Scientist: The target is a response regulator transcription factor from Alphaproteobacteria, possibly just one domain of it.

Target sequence: MPALDAIAALFGLTAAERRVAGHVAAGLTRKEIAAAGGVSDGTVKSQLATIFDKTGTGDQRELELLMRELSPPLRSS

Starting antibody Fv, numbered sequentially along each chain: VH: QVQLQESGPGLVAPSQSLSITCTVSGFSLTFAVINWVRQPPGKGLEWLGMILNSRQTSYNSALKSRLSISKDNSKSQVFLKMNSLHTDDTARYYCARTPSTGLDYWGQGTTLTVSS VL: DIVLTQSPASLSASVGETVTITCRASGNLNKLVAWYQQKQGKSPQLLVYYGSNLADGVPSRFSGSGSGTQYSLKINSLQPEDFGSYYCQHLQNAKLTFGGGTKLEIK

Computed backbone of the complex, before any changes:
């Protein structure tokens, strides 16, 4: 996923934060993310806060807009 | 149409400061990441730094003490400032956009000559 | 900081030949590699991003490949318009680095 990898490369996301960002982009709830990672809801909440802080976004919608702006068109030549 | 265009002074004396403006169109700076790259005559590309959507900046470690990048989202402009110029700073200066892990659109560049 | 070593520095080849340009690094690049073509007097143009994805409009005779510390750009069946300079690039943790470049000249 080039957009997710671009965000991780630009903003210094950890592997765990990259996975959480990917789950958010896939529409998972905080509880679903916690279950998938085997961690508490509070841990995911902290990870999301860190992701938004690192990326300069305020919420999931802004993160999705940033990911769209960092994605090249997926058109074949 | 995505466009970037650099505008600078052309000729500057040693020890002075450089200011170059990158004007963009066809996309919003609010969500964009912009890089500055230079190329001395007959030489390769050298990354100078970037400004992220958040206005956070990252610089080439060797040049960090002399560089400042800022932007004005409402004017669609990104600014490069470089202090304490010397003749080795003679180069073509480019701004370029980072969508994925590459720089997909580049300006034409503007030439800076540092000469006494 | 990652250092990129690009080889060869210059290369002569004929139209119709296949050439390969290599980019090596001191550490794992994790496919965060792009390639650029620069014709004399022009701005660089993106060819490949994320190791192997062709940028829009790039002919299929160009291909990127690699893993770990070594990435390559291959140009099949060279055309007259392919002569110029080529650069690899890496981006990680908001740090961007270019390789030293390869001049591709007509034999």
């Amino acid at each position: 996923m080039p957009a997710l990898d671009a965000i991780a490369a630009l903003f210094g996301l950890t592997a765990a934060e990259r996975r959480v960002a990917g789950h958010v982009a896939a529409g998972l709830t905080r509880k679903e993310i916690a279950a998938a990672g085997g961690v508490s809801d509070g841990t995911v909440k902290s990870q999301l806060a860190t992701i938004f802080d690192k990326t300069g976004t305020g919420d999931q919608r802004e993160l999705e807009l940033l990911m769209r702006e960092l994605s090249p068109p997926l058109r074949s030549s | 149409q995505v466009q970037l265009q650099e505008s600078g002074p052309g000729l500057v004396a040693p020890s002075q400061s450089l200011s170059i403006t990158c004007t963009v169109s066809g996309f919003s700076l609010t969500f964009a990441v912009i890089n500055w790259v230079r190329q001395p005559p007959g030489k390769g590309l050298e990354w100078l730094g970037m400004i992220l959507n958040s206005r956070q900046t990252s610089y080439n470690s060797a040049l960090k003490s002399r560089l400042s990048i800022s932007k004005d989202n409402s004017k669609s402009q990104v600014f490069l400032k470089m202090n304490s110029l010397h003749t080795d700073d003679t180069a073509r200066y480019y701004c370029a956009r980072t969508p994925s892990t590459g720089l997909d659109y580049w300006g034409q560049g503007t030439t800076l000559t540092v000469s006494s | 900081d990652i250092v990129l070593t690009q080889s060869p520095a210059s290369l002569s080849a004929s139209v119709g030949e296949t050439v390969t340009i290599t980019c090596r690094a001191s550490g794992n690049l994790n496919k965060l590699v792009a390639w650029y073509q620069q014709k004399q007097g022009k701005s660089p143009q993106l060819l490949v991003y994320y190791g192997s994805n062709l940028a829009d409009g790039v002919p299929s005779r160009f291909s990127g490949s690699g893993s770990g510390t070594q990435y390559s750009l291959k140009i099949n069946s060279l055309q007259p318009e392919d002569f110029g300079s080529y650069y690899c690039q890496h981006l990680q943790n908001a740090k961007l680095t270019f390789g030293g470049g390869t001049k591709l000249e007509i034999k």

Colleague: All structures and changes in binding here come from computation, not measurement.

Scientist: With H: and L: marking the antibody's heavy and light chains, and target residues unprefixed, what does H:p.Pro99Leu + L:p.Leu91Ser do?

Colleague: It gives a predicted gain, and the pair becomes the parent. In CDR-H3, H:Pro99 rests on Leu70, whereas the longer, more flexible leucine reaches Ser71 and Pro72, in the loop after that helix. In CDR-L3, the small serine gives up the contact L:Leu91 has with Leu10. Some heavy-chain packing on Leu10 and Phe11 goes too, as does the backbone hydrogen bond from L:Ala94 to Ala9, while L:Tyr50 picks up Pro2. The new loop contact may outweigh those losses, but this trial cannot separate the mutations.

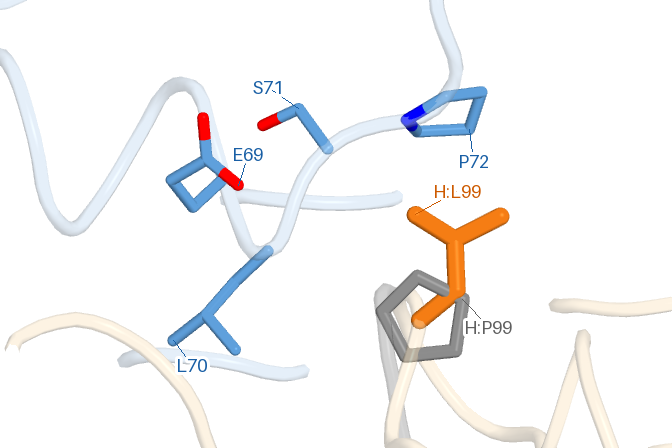
H:p.Pro99Leu beside target Glu69, Leu70, Ser71 and Pro72, with the old side chain in gray, the new one in orange and the target's residues in blue. The close-ups each come from a single predicted structure, whose polar contacts are dashed; only those that persist from model to model count as bonds in the text.

Scientist: What about H:p.Leu99His at that same CDR-H3 position?

Colleague: The modelled interaction gets weaker, so leucine stays. Histidine keeps Ser71 and Pro72, adds Leu70 and Pro73, and hydrogen-bonds to the Ser71 backbone, while L:Asp56 meets Arg75. These added contacts don't explain the loss. Perhaps a polar ring pays more for shedding water among leucine and proline side chains than it recovers.

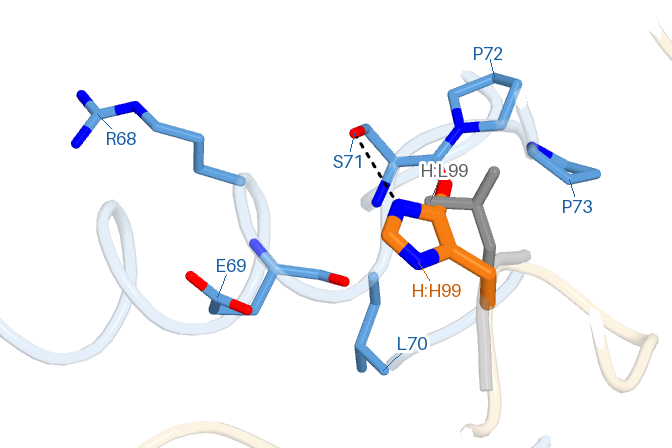
H:p.Leu99His with the target stretch from Arg68 to Pro73.

Scientist: And H:p.Leu52Met + H:p.Leu99Val?

Colleague: Predicted binding is essentially unchanged, and the parent stands. In CDR-H2, H:Leu52 lies against Leu10, and methionine lies against neighbouring Phe11 instead. Valine holds the same Ser71 and Pro72 contacts as leucine, and H:Ser100 gains Pro72. Both swaps preserve hydrophobic character, which probably explains the tolerance, though opposing effects could also cancel.

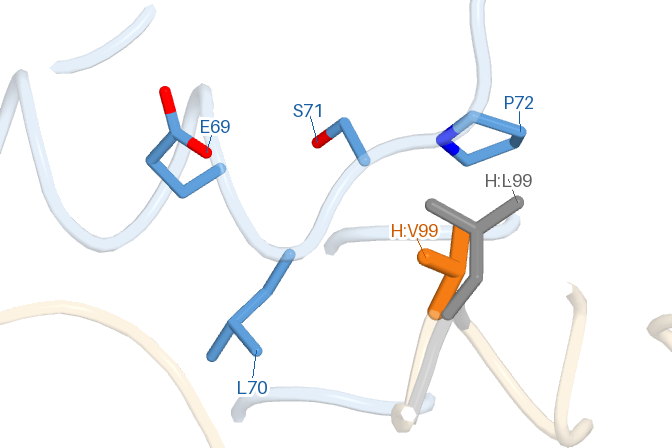
H:p.Leu99Val near target Glu69, Leu70, Ser71 and Pro72.

Scientist: How does H:p.Asn53Phe fare, in CDR-H2?

Colleague: It brings a large predicted loss and is dropped. H:Asn53 hydrogen-bonds to the backbone of Thr55, at the end of a helix, and sits against Leu66. The variant has no reliable modelled placement, so its contacts are unknown. Phenylalanine cannot make that side-chain hydrogen bond, and its ring may be too bulky for the space.

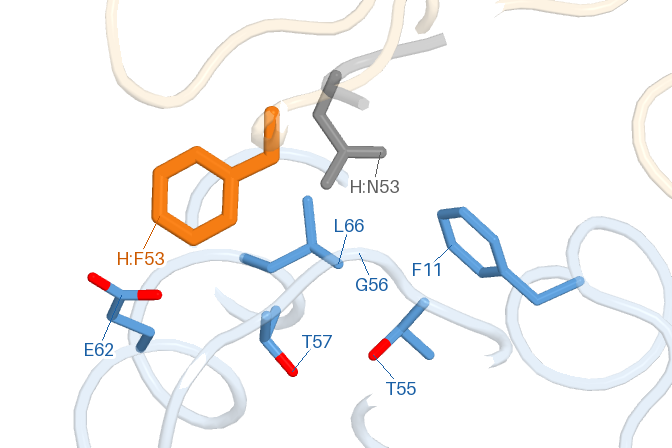
H:p.Asn53Phe with target Phe11, Thr55, Gly56, Thr57, Glu62 and Leu66.

Scientist: What happens with H:p.Phe31Leu + H:p.Ser54Arg + H:p.Thr101Phe?

Colleague: The modelled interaction gets much weaker, and none is kept. In the parent, H:Phe31 of CDR-H1 covers a helical face made of Glu62, Leu65, Leu66 and Glu69. H:Ser54 only grazes Gly56, and H:Thr101 only grazes Ala6. The variant's position on the target is too uncertain to interpret. Removing the broad ring could cost packing, and the two larger residues could crowd the interface, but the blame cannot be assigned.

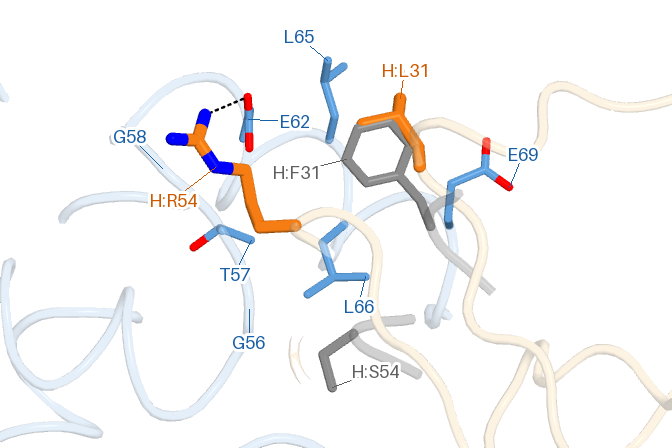
H:p.Phe31Leu and H:p.Ser54Arg with target Gly56 to Gly58, Glu62, Leu65, Leu66 and Glu69.

Scientist: What does H:p.Phe31Ile do by itself?

Colleague: The result is a large predicted loss, so phenylalanine remains. Isoleucine still touches Leu65 and Glu69 but lets go of Glu62 and Leu66. Recovering the H:Leu52 contact with Phe11 and the L:Ala94 bond to Ala9 does not compensate. Hydrophobicity alone seems insufficient here: a flat ring can span successive helical turns that a compact, branched side chain cannot.

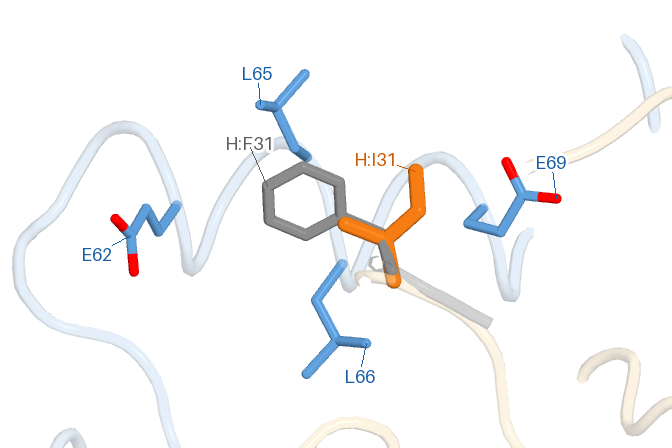
H:p.Phe31Ile beside target Glu62, Leu65, Leu66 and Glu69.

Scientist: Over in CDR-L2, what about L:p.Asn53Ser?

Colleague: It makes no real difference to predicted binding and is not adopted. Asparagine and serine both just brush Pro2, near the target's amino terminus. Exchanging small polar residues at the rim presumably leaves little to gain or lose.

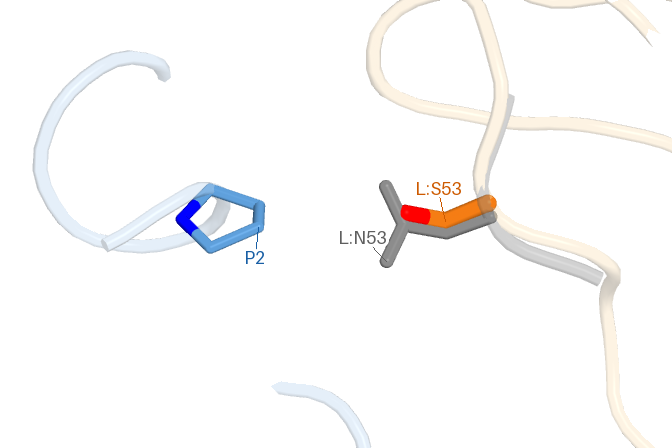
L:p.Asn53Ser next to target Pro2.

Scientist: And H:p.Gln56Leu + H:p.Ser100Ala?

Colleague: That pair makes the modelled interaction far weaker and is discarded. H:Gln56, in CDR-H2, has no lasting target contact in the parent, and leucine only skims Lys54 and Thr55. In CDR-H3, alanine retains the backbone hydrogen bond that H:Ser100 makes with Leu70, and adds packing on Pro72. Elsewhere, H:Asn53 loses Leu66 and H:Leu99 loses Ser71. Removing these polar groups may unsettle the loops, but the contacts hardly account for so large a drop, and neither mutation is isolated.

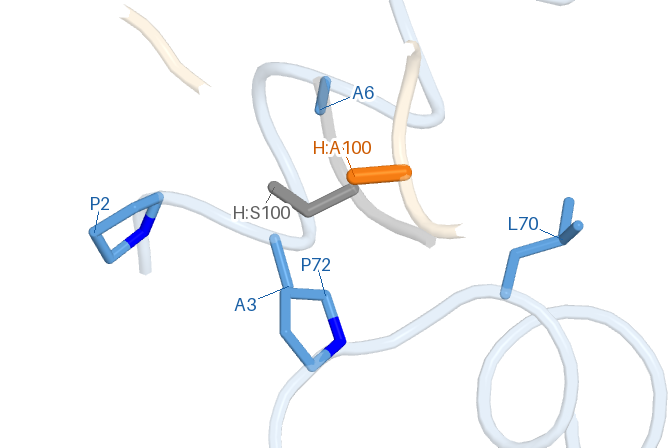
H:p.Ser100Ala with target Pro2, Ala3, Ala6, Leu70 and Pro72.

Scientist: How does H:p.Leu99Ile compare?

Colleague: It comes out about level in predicted binding, so leucine is retained. Isoleucine keeps Ser71 and Pro72 and adds Leu70. H:Ser100 reaches Pro72, and L:Leu54 and L:Ala55 engage Arg75, with no net benefit. Together with valine, this suggests the site accepts several aliphatic shapes.

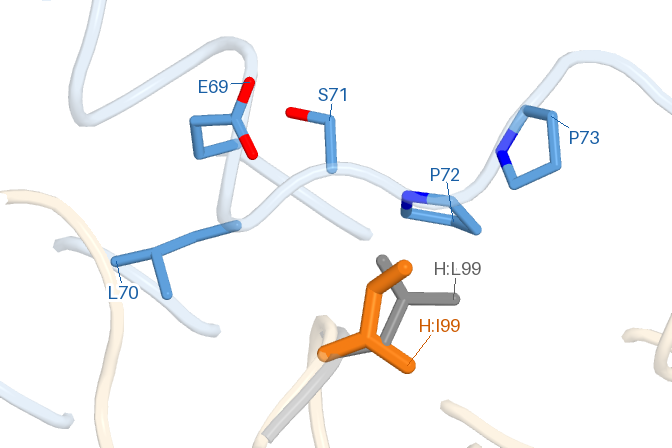
H:p.Leu99Ile alongside target Glu69 to Pro73.

Scientist: What comes of H:p.Phe31Ile + H:p.Leu99Gln + L:p.Asn93Thr?

Colleague: A large predicted loss, which leaves the parent in place. No trustworthy arrangement of the complex emerges. The mutations remove the ring lying across the Glu62 to Glu69 helix, put a polar amide where leucine meets Ser71 and Pro72, and alter a CDR-L3 residue whose backbone bonds to Ala9. H:p.Phe31Ile is very costly alone and could be enough to explain this, so we learn little about the other two.

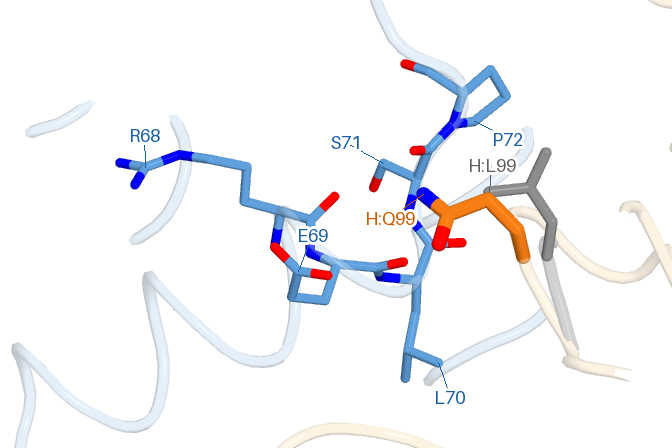
H:p.Leu99Gln, with the variant laid onto the parent's pose, near target Arg68 to Pro72.

Scientist: What about L:p.Ser91Leu, which restores the starting residue?

Colleague: The modelled interaction gets stronger, and this becomes the parent. Serine has no stable contact, whereas leucine nestles against Ala6, Ala9 and Leu10, a nonpolar face of the target's first helix. L:Ala94 regains its backbone bond to Ala9 and touches Leu10, and H:Leu52 regains Phe11. Leucine probably fills a space that serine leaves open. The design now differs from the start only by H:p.Pro99Leu, so that mutation evidently carries the first trial's predicted gain despite the serine.

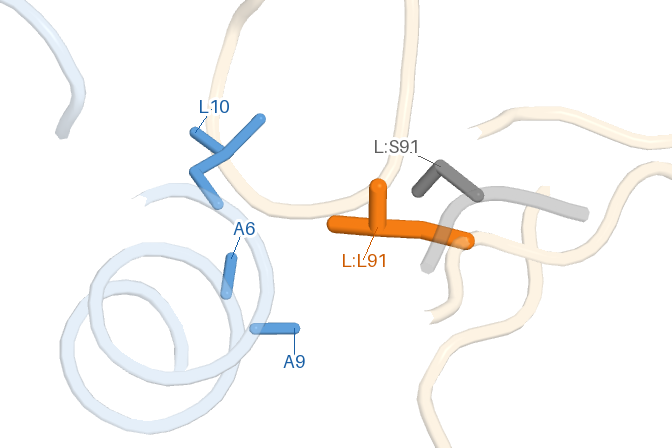
L:p.Ser91Leu with target Ala6, Ala9 and Leu10.

Scientist: What does H:p.Asn53Tyr do?

Colleague: Predicted binding falls sharply, and asparagine stays. Like asparagine in this parent, tyrosine contacts Phe11 and Leu66 and hydrogen-bonds to the Thr55 backbone, but the antibody shifts on the target. H:Phe31 loses Glu62, H:Leu99 loses Ser71, and the backbone bond between H:Ser100 and Leu70 breaks. New light-chain contacts with Ala9 and Leu10 don't make up for that. Since both aromatics fare badly, even with the Thr55 bond retained here, bulk is the likelier shared problem.

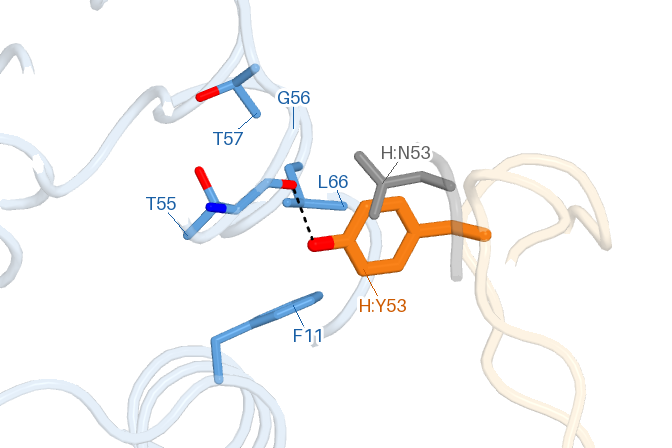
H:p.Asn53Tyr among target Phe11, Thr55, Gly56, Thr57 and Leu66.

Scientist: And H:p.Thr98Ser + H:p.Leu99Phe + L:p.Leu32Asn?

Colleague: The predicted loss is large, and the set is rejected. H:Thr98 lightly touches Leu10 and Leu70, and serine is similarly marginal, near Glu69 and Leu70. Phenylalanine meets Ser71 and Pro72 just as leucine does. In CDR-L1, L:Leu32 leans on Asp5, while asparagine only brushes Asp5 and Ala9. In addition, L:Tyr49 loses Pro72, L:Tyr50 loses Pro2 and H:Asn53 loses Phe11. The light chain's hold seems to loosen, though that could stem from any of the three.

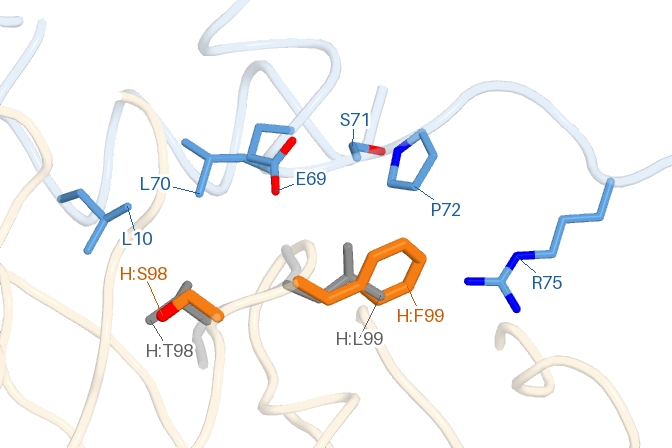
H:p.Leu99Phe and H:p.Thr98Ser with target Leu10, Glu69 to Pro72, and Arg75.

Scientist: How about H:p.Thr101Leu + L:p.Tyr49Ser + L:p.Leu91Val?

Colleague: The modelled interaction weakens greatly, so the parent is unchanged. Leucine at H:101 settles more fully on Ala6 than threonine does. However, the framework residue L:Tyr49 lies against Pro72, and serine makes no steady contact. Valine at L:91 keeps Ala9 but no longer reaches Ala6 or Leu10. H:Thr98 gains Leu10 and L:Leu54 gains Ser77, while L:Ala94 loses Leu10 and H:Phe31 loses Glu62. Shortening side chains at two nonpolar patches is a plausible cause, though their shares are unknown.

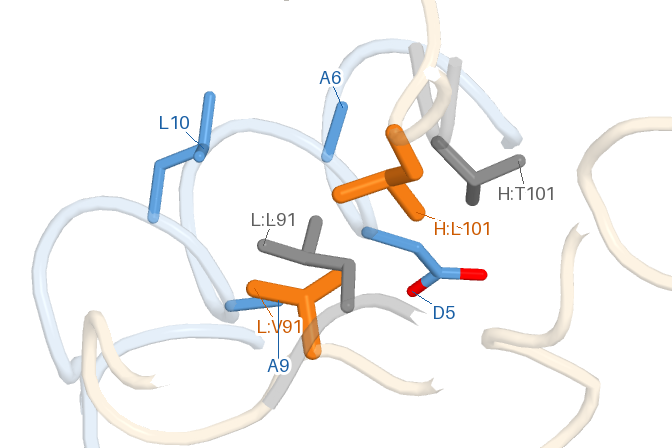
L:p.Leu91Val and H:p.Thr101Leu near target Asp5, Ala6, Ala9 and Leu10.

Scientist: What is the effect of H:p.Ser54Lys + H:p.Asp104Tyr + L:p.Tyr50Leu?

Colleague: It is a predicted gain, and all three are carried forward. H:Asp104, in CDR-H3, has no steady contact, whereas tyrosine lies against Pro72 and Pro73, and aromatic rings generally pair well with proline. In CDR-L2, leucine keeps the packing of L:Tyr50 on Pro2 and Asp5 but gives up its hydrogen bond to Asp5. H:Ser54 grazes Gly56, and lysine makes no lasting contact. H:Val33 and H:Leu52 gain Leu10 and H:Gln56 gains Phe11, while H:Asn53 loses Phe11 and Leu66 and H:Leu99 loses Ser71. The new tyrosine is an appealing explanation, but no variant isolates it.

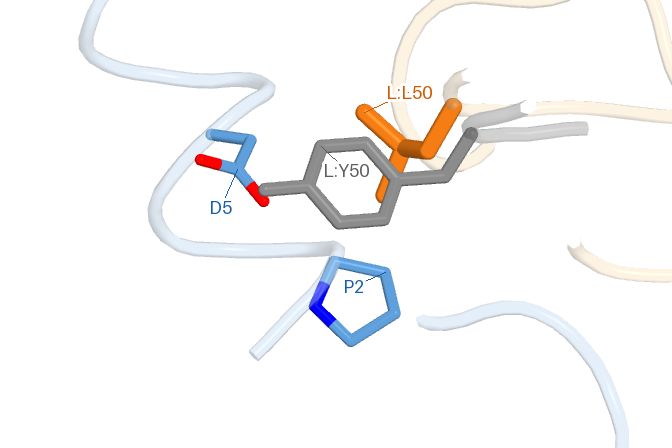
L:p.Tyr50Leu beside target Pro2 and Asp5.

Scientist: Which design is best overall?

Colleague: The one carrying H:p.Ser54Lys + H:p.Pro99Leu + H:p.Asp104Tyr + L:p.Tyr50Leu. It shows a large predicted gain over the start, with a confidently modelled interface.

Its sequence: VH: QVQLQESGPGLVAPSQSLSITCTVSGFSLTFAVINWVRQPPGKGLEWLGMILNKRQTSYNSALKSRLSISKDNSKSQVFLKMNSLHTDDTARYYCARTLSTGLYYWGQGTTLTVSS VL: DIVLTQSPASLSASVGETVTITCRASGNLNKLVAWYQQKQGKSPQLLVYLGSNLADGVPSRFSGSGSGTQYSLKINSLQPEDFGSYYCQHLQNAKLTFGGGTKLEIK

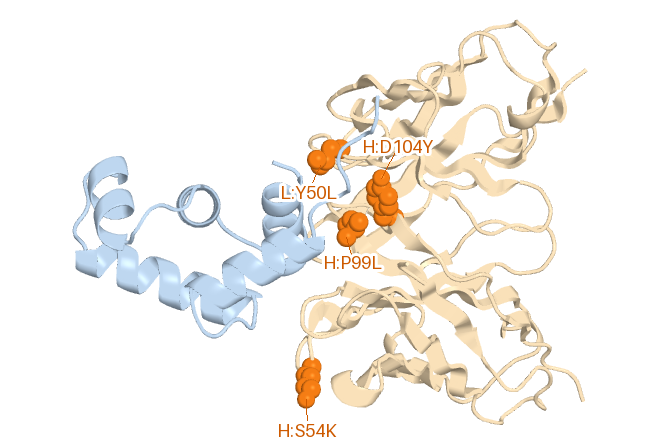
The whole final complex, with the target in pale blue, the antibody in pale orange and side chains that differ from the start as orange spheres.

Scientist: So what does this target want from a binder?

Colleague: The predictions favor well-fitted nonpolar cover in three places. Across Glu62, Leu65, Leu66 and Glu69, they favor the broad ring of H:Phe31. Around Leu10 and Phe11, they favor leucine at L:91, supported by H:Val33, H:Met50 and H:Leu52. From Leu70 to Pro73, they favor an aliphatic residue at H:99, leucine or isoleucine and probably valine. Tyrosines at L:49 and H:104 also meet Pro72, although neither is tested alone.

Polar contacts frame these patches. The compact H:Asn53 bonds to the Thr55 backbone, and backbone hydrogen bonds join H:Ser100 to Leu70, and L:Asn93 and L:Ala94 to Ala9. In the final model, H:Arg97 also forms a salt bridge with Glu69, and the CDR-L2 region holds Arg75 and Ser76.

The predictions argue against aromatics at H:53, isoleucine at H:31, histidine or proline at H:99, and serine at L:91. They also caution against judging a mutation by its added contacts, which can accompany an unchanged or weaker modelled interaction.